# A nanobody interface on an Ig-like domain from Escherichia coli

The starting design is a 115-residue nanobody that lies across the strands and adjoining loops of its target, an Ig-like domain-containing protein from Escherichia coli. All three CDRs and part of the framework make contact. The structures and binding effects described here may be plausible, but they are computed and have not been measured.

Target sequence: DVTFIADVSTAQIASLEVTQDNAVADGSTANTLQVKVTDANGNALAGQTVSVLADNGATVAPTVTTGPDGTVELSVTSQTAGVSAVTASINNSSQSQNVTFIADVRT

Starting nanobody: QVQLQESGGGLVQAGGSLRLSCAVSGITVSDYNMYWYRQAPGKQRELVAIILNDGGAPYADSAKGRFTISRDNTKNTVYLQMDNLKPEDTAVYYCNAMRNNEDYWGQGTQVTVSS

A model of the two together, with the target as the first chain:
Amino acid sequence: DVTFIADVSTAQIASLEVTQDNAVADGSTANTLQVKVTDANGNALAGQTVSVLADNGATVAPTVTTGPDGTVELSVTSQTAGVSAVTASINNSSQSQNVTFIADVRT
Amino acid sequence: QVQLQESGGGLVQAGGSLRLSCAVSGITVSDYNMYWYRQAPGKQRELVAIILNDGGAPYADSAKGRFTISRDNTKNTVYLQMDNLKPEDTAVYYCNAMRNNEDYWGQGTQVTVSS
């Protein structure tokens, strides 16, 4: 199909919401966030590449692509207990949210 | 029309410093988020730092406390100041911008840190 692209020049991070928090810092259990990308008029934008960065030992895919509803899930893992800031960015827009990893008492 | 050109790489001993520059044309660096990435041989390219259009600068853990991203709007140039360099920092460093869902990349500048 040919995609009729809404105004991608105005693509922005409309929301970055934590959808699961307090994962164990075992390197495999994930915290999750949802990114939504819209144009300036609030229309959801599929197929948009979002750059992602996490700190404090957390691991996340460095890029993700929005699906048909203009959203995509970020899956974040860590072996370091504590708070990690997750930043999503596109064009001139960004949002950050904190997620928490709790100590792995099973080792 | 968008062009990014990195410079400032080279060979440096561990503990040393380098400043990378990214000269940009075709976009105004203050209007967009700008990125530094690096790629070591045999490894996936990794994001090192972002300078956000509002001035914020998130860093990867490998860079935090040692690297500083900045920009000079009068020269339309983005910088990466790298201090206390370690052999693990050896990589080709790339400047990047995304505009209208298109990635723009420079050619890269080699940084080699000897022990």

Residues are numbered sequentially along each chain, without an antibody numbering scheme. In CDR1, Tyr32 and Asn33 meet the target loop containing Asn91 and Asn92, while Tyr35 rests on the neighbouring strands. Framework Leu47 and CDR2 Ile50 pack against target Leu53. Framework Asp61 hydrogen-bonds to the backbone of target Asn56 and Gly57, and Lys64 forms a salt bridge with target Asp55. CDR3 reaches target Ser9, Thr49 and Asn91.

## CDR3 and the contacts along the strands

The first mutant changes Asn100 to Gln in CDR3 and is predicted to diminish binding sharply. Asn100 packs against target Ser9, and its backbone hydrogen-bonds to target Asn91. Gln keeps the amide but adds a flexible methylene, which may place the polar group poorly. The mutant has no reliable docked arrangement, so the cause is uncertain.

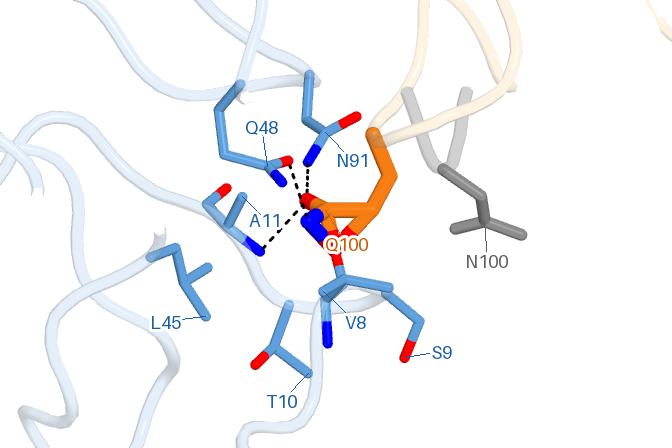
Asn100 to Gln near target Ser9, Gln48 and Asn91, with the old side chain in gray, the new one in orange and target residues in blue. Throughout, dashed lines are the polar contacts of just the one model drawn; the discussion ignores those that don't recur across predictions.

Changing Asn101 to Ile is also predicted to diminish binding greatly. Asn101 hydrogen-bonds to the backbone of target Gly47 and Thr49. A hydrocarbon side chain cannot make such bonds, which may be why the complex no longer takes a well-defined form.

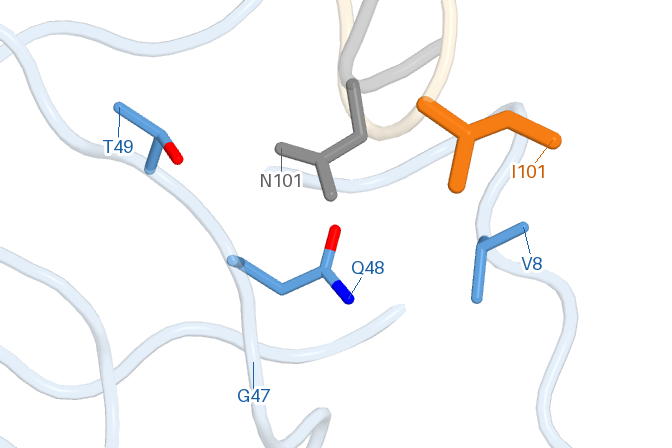
Asn101 to Ile beside target Gly47, Gln48 and Thr49.

Tyr32 to Ile together with Ile50 to Tyr gives a large predicted loss of binding. Originally Tyr32 lies against target Asn91 and Ile50 against target Leu53, whereas the mutant cannot be placed with confidence. A bulky ring at position 50 could crowd a snug aliphatic contact, but the effects of the two substitutions cannot be separated.

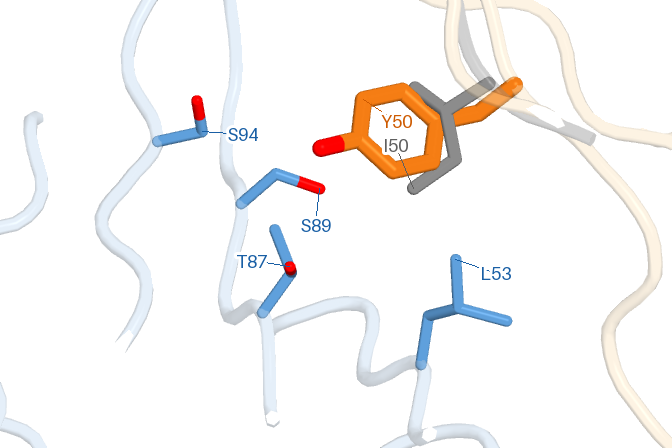
Ile50 to Tyr among target Leu53, Thr87, Ser89 and Ser94.

With Met98 to Lys, predicted binding is much diminished. Met98 packs against target Thr49. Lys is similarly long and flexible, but it brings a charge to a patch with no evident acidic partner. The cost of shielding that charge from water could explain the lack of a settled pose.

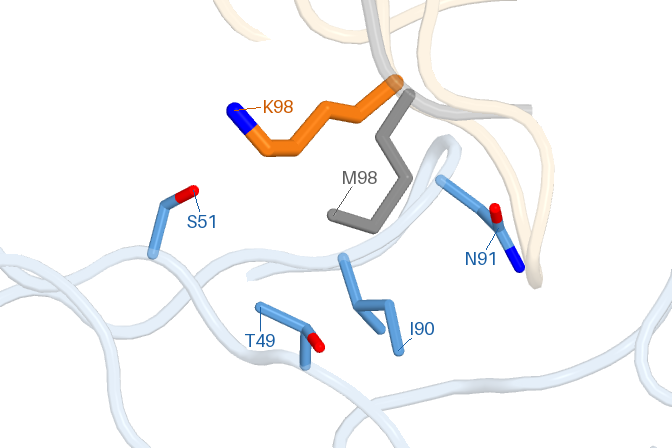
Met98 to Lys, laid onto the earlier design's pose, near target Thr49, Ser51 and Asn91.

In CDR2, Pro58 to Lys is predicted to diminish binding severely. The proline ring rests on target Thr87 and also restricts the nanobody's backbone. Lys probably gives up both the compact contact and the rigidity, and the binding mode becomes uncertain.

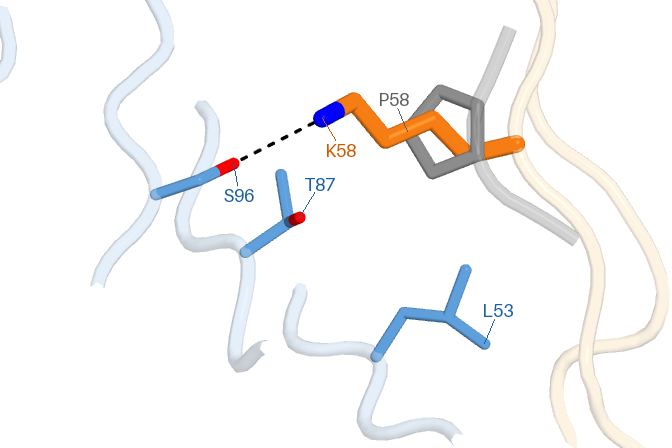
Pro58 to Lys near target Leu53, Thr87 and Ser96.

The next mutant pairs Tyr59 to Arg with Asn101 to Pro, and predicted binding falls steeply. Tyr59, in CDR2, only grazes target Leu53 and Asp55. Although Arg might seem suited to that aspartate, no dependable complex emerges. Pro removes the hydrogen-bonding amide at position 101 and constrains CDR3, but either substitution could be responsible.

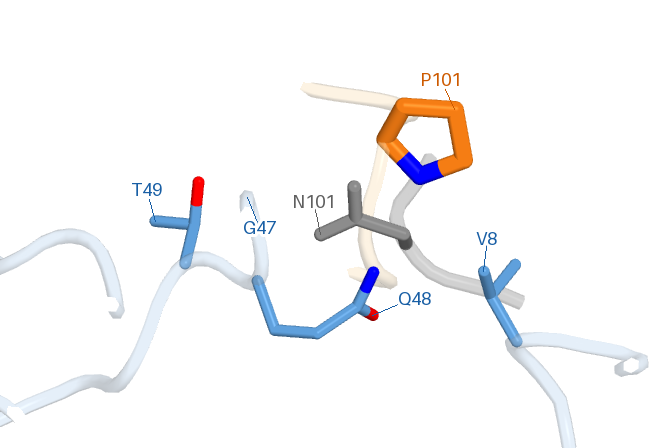
Asn101 to Pro beside target Val8, Gly47, Gln48 and Thr49.

## Around the target's Asn91 loop

Combining Tyr35 to Trp with Asn53 to Asp is predicted to diminish binding greatly. Tyr35 packs on target Ser51 and hydrogen-bonds to target Ser89, while Asn53, in CDR2, touches target Asn92 and hydrogen-bonds to its backbone. Trp is larger than Tyr and lacks its hydroxyl, and Asp replaces a hydrogen-bond donor with a negative charge. Either could contribute to the unresolved docking.

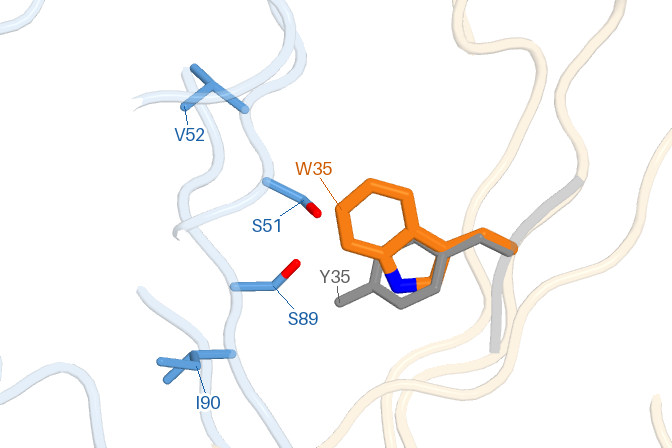
Tyr35 to Trp, laid onto the earlier design's pose, near target Ser51 and Ser89.

Asn33 to Pro brings a large drop in predicted binding. Asn33 makes a main-chain hydrogen bond with target Asn91, also bonds to the backbone of target Asn91 and Ser93, and packs against target Asn92. Proline has neither a backbone NH nor a side-chain amide, so it probably cannot sustain this network. No convincing pose remains.

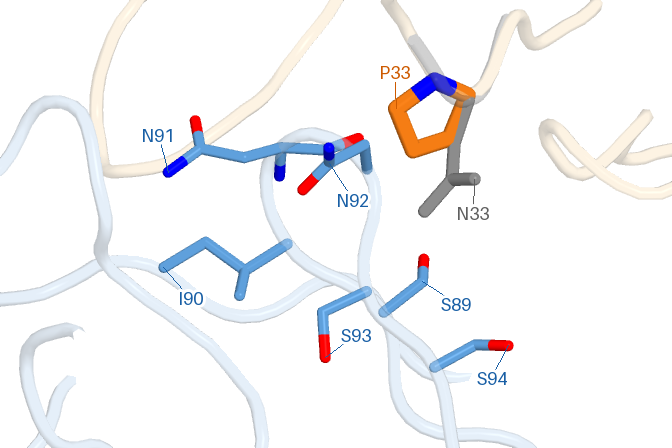
Asn33 to Pro, laid onto the earlier design's pose, beside target Asn91, Asn92 and Ser93.

A mutant carrying Asn33 to Ser and Asn100 to Val is likewise predicted to bind far more weakly, and its placement is unreliable. Both original residues engage target Asn91. Ser is polar but may be too short to reproduce the bonds of Asn33, and Val presents a branched, nonpolar shape to target Ser9. Their individual effects are unknown.

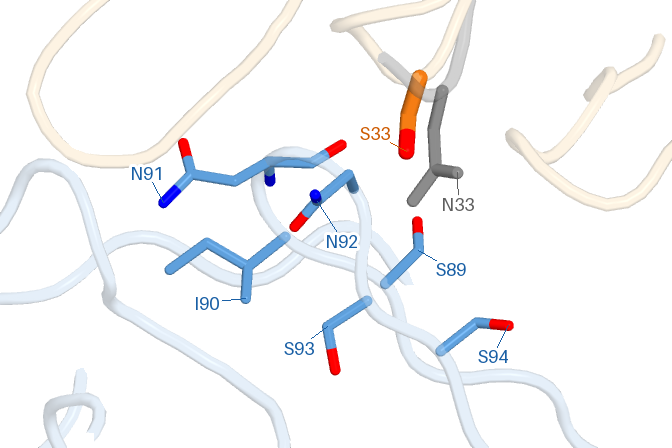
Asn33 to Ser, laid onto the earlier design's pose, along the target segment from Ser89 to Ser94.

Asn53 to Asp, this time with Asp103 to Glu, is predicted to diminish binding heavily. Asp103, in CDR3, has no persistent contact with the target, so suspicion falls on the carboxylate introduced next to target Asn92. With no trustworthy pose, however, an indirect effect of Glu103 on CDR3 cannot be excluded.

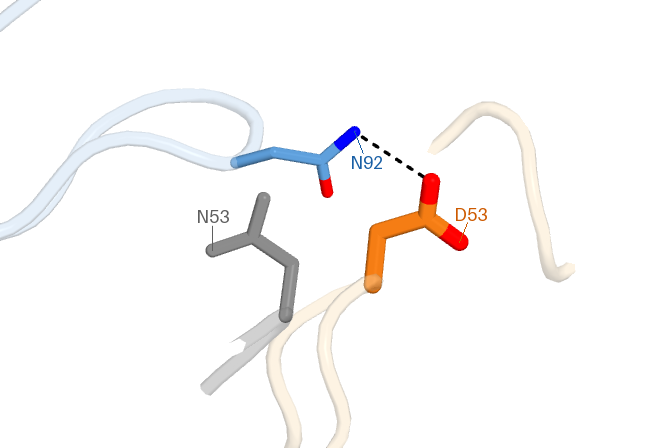
Asn53 to Asp next to target Asn92.

The substitution of Tyr32 to Val is predicted to boost binding greatly. Whereas Tyr packs against target Asn91, the smaller Val only brushes target Asn91 and Asn92. The nanobody's Met98 now packs on target Asn91 in place of target Thr49, which suggests that removing the ring lets CDR3 settle against the loop. This mutant becomes the best design so far, and Val32 is carried forward.

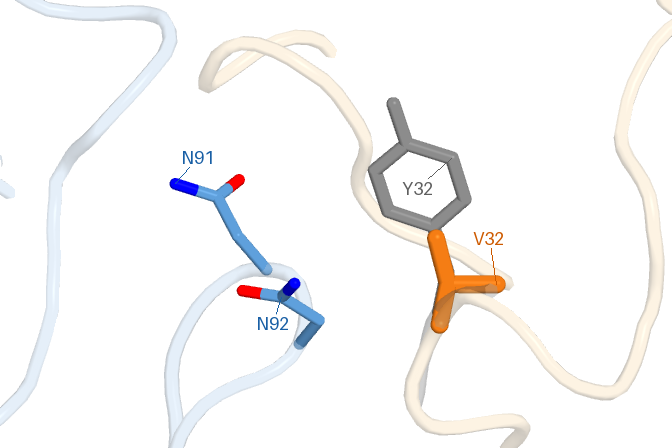
Tyr32 to Val beside target Asn91 and Asn92.

On that background, Tyr35 to Glu is predicted to diminish binding. Glu hydrogen-bonds to target Ser51 but loses the ring's packing there and its bond to target Ser89, which the nanobody's Asn33 now engages. Met98 slips from target Asn91 back to target Thr49, Asn53 loses its bond to target Asn92, and Asn101 loses one to target Gln48. Tyrosine thus appears to hold the surrounding interface in register.

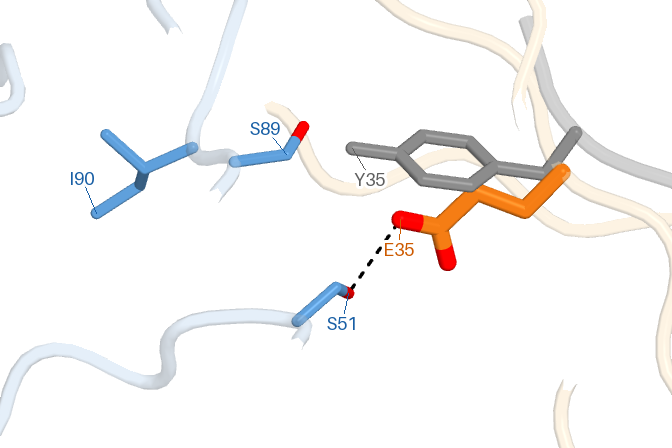
Tyr35 to Glu near target Ser51, Ser89 and Ile90.

## CDR2 and the adjacent strands

Predicted binding is greatly diminished by Pro58 to Asn. In the best design so far, Pro58 packs against both target Leu53 and Thr87, but the mutant finds no clear position on the target. As with Lys, a flexible polar residue seems a poor replacement for a rigid ring on this partly nonpolar surface.

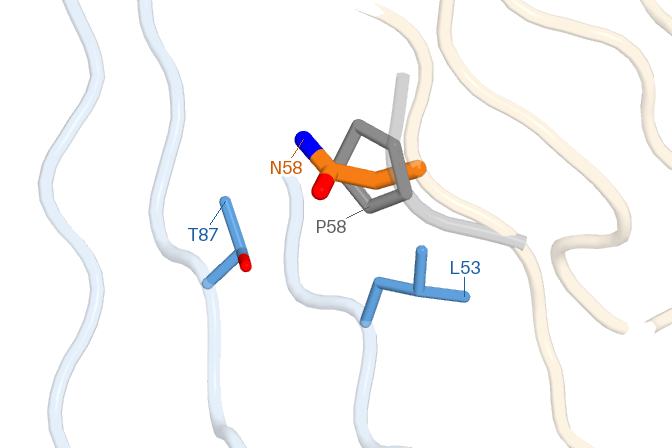
Pro58 to Asn near target Leu53 and Thr87.

Leu52 to Asp with Asn53 to His is predicted to diminish binding substantially. His preserves the packing and backbone hydrogen bond at target Asn92, whereas Asp makes only glancing contact with target Ser94, against which Leu had packed. New contacts from Asn33 and Tyr35 to target Ser89 do not compensate. The loss of leucine is the likelier cause, although it is not tested alone.

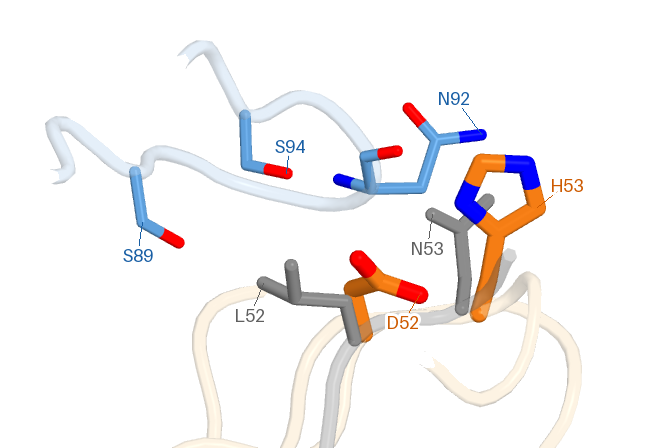
Leu52 to Asp and Asn53 to His near target Ser89, Asn92 and Ser94.

## Where CDR1 and CDR3 meet the target

Together, Val32 to Pro and Asn100 to Tyr are predicted to boost binding. Pro, like Val, sits lightly against target Asn91 and Asn92. Tyr keeps the packing on target Ser9 and restores the backbone hydrogen bond to target Asn91, which position 100 lacks in the Val32 design. The nanobody's Arg99 gains contact with target Asn92, while Asn53 loses its hydrogen bond there. Pro may stiffen CDR1 and Tyr may offer a broader packing face, but neither can be credited alone. Both are carried forward in what is now the best design so far.

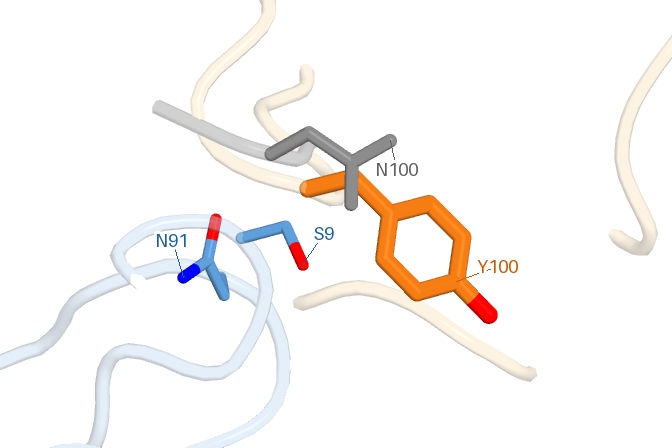
Asn100 to Tyr beside target Ser9 and Asn91.

In CDR1, Asp31 to Tyr is predicted to diminish binding markedly. Both residues merely skim target Asn92, so the local contacts do not explain the result. Elsewhere, Arg99 loses its packing on target Asn92 and Pro58 its packing on target Leu53, hinting at a shift of the whole nanobody.

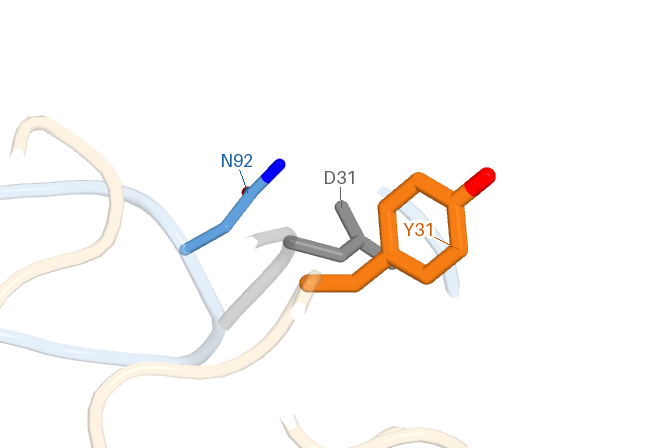
Asp31 to Tyr near target Asn92.

Changing Tyr100 to Gly causes a steep decline in predicted binding. The backbone hydrogen bond to target Asn91 survives, but the packing on target Ser9 disappears, as does the contact of Arg99 with target Asn92. The backbone bond alone seems insufficient, and the flexibility of glycine may also loosen CDR3.

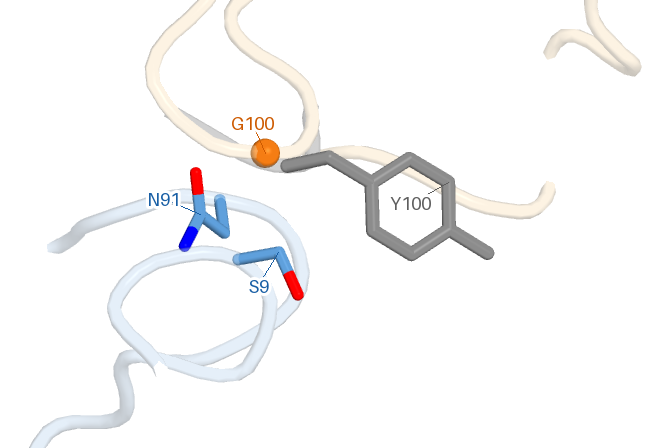
Tyr100 to Gly beside target Ser9 and Asn91.

Pro58 to Asn combined with Met98 to Lys is predicted to diminish binding drastically. Pro58 packs on target Leu53 and Thr87 and Met98 on target Asn91, but the double mutant has no credible docking. Each substitution is unfavourable alone on an earlier background, consistent with a preference for nonpolar packing at both positions.

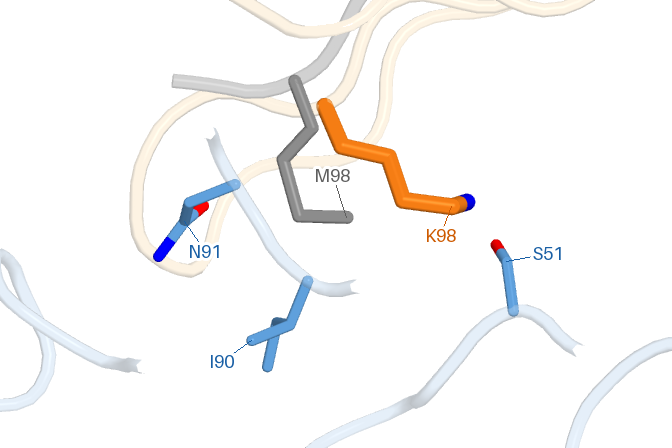
Met98 to Lys near target Ser51, Ile90 and Asn91.

For Asn33 to Thr, binding is again predicted to diminish greatly, and the pose is left undetermined. Thr retains a backbone NH and a polar group, but its short, branched side chain probably cannot match the amide's bonds to the backbone of target Asn91 and Ser93. With the proline result, this suggests that the asparagine side chain itself matters.

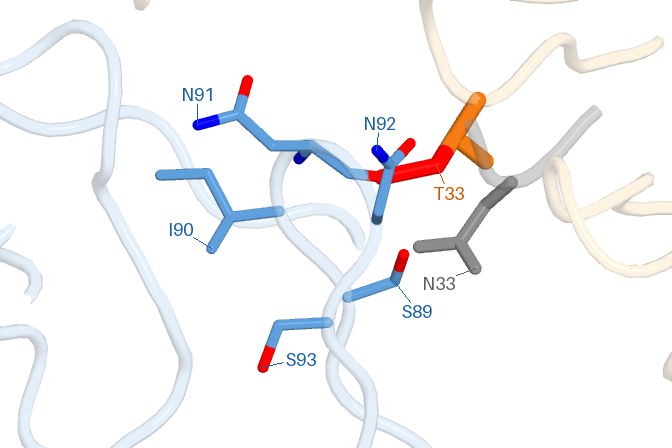
Asn33 to Thr beside target Asn91, Asn92 and Ser93.

## What the predictions favor at this target

The best design overall differs from the start by Tyr32 to Pro and Asn100 to Tyr. Its interface is modelled with confidence, and it is predicted to bind much more strongly than the starting nanobody.

Final nanobody: QVQLQESGGGLVQAGGSLRLSCAVSGITVSDPNMYWYRQAPGKQRELVAIILNDGGAPYADSAKGRFTISRDNTKNTVYLQMDNLKPEDTAVYYCNAMRYNEDYWGQGTQVTVSS

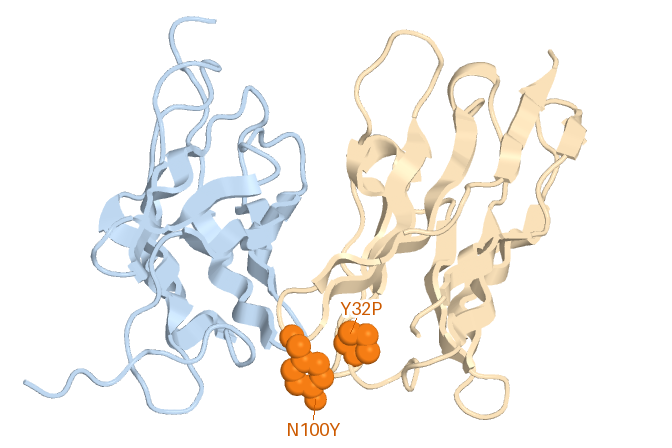
The final complex, with the target in pale blue, the nanobody in pale orange and the side chains that differ from the start as orange spheres.

The predictions favor a nanobody that closes around the target's Asn91 loop. Asn33 supplies an amide for the target backbone, while a compact residue at position 32, Val or Pro, appears to leave room for Met98 to pack on target Asn91. Position 100 does well with a ring against target Ser9, and Asn101 offers a polar side chain that bonds to target Gln48 in the final design.

Along the strands, the predictions favor Tyr35, with its ring on target Ser51 and its hydrogen bond to target Ser89, and rigid Pro58 against target Leu53 and Thr87. Ile50 and Leu52 add aliphatic packing, and neutral Asn53 rests on target Asn92, though these three are varied only in pairs. Leu47, Asp61 and Lys64 keep their framework contacts but are untested.

The substitutions to avoid, by these predictions, are charged or polar replacements at packing positions 58 and 98, Glu at 35, Tyr at 31, Gly or Gln at 100, and loss of the amide at 33 or 101.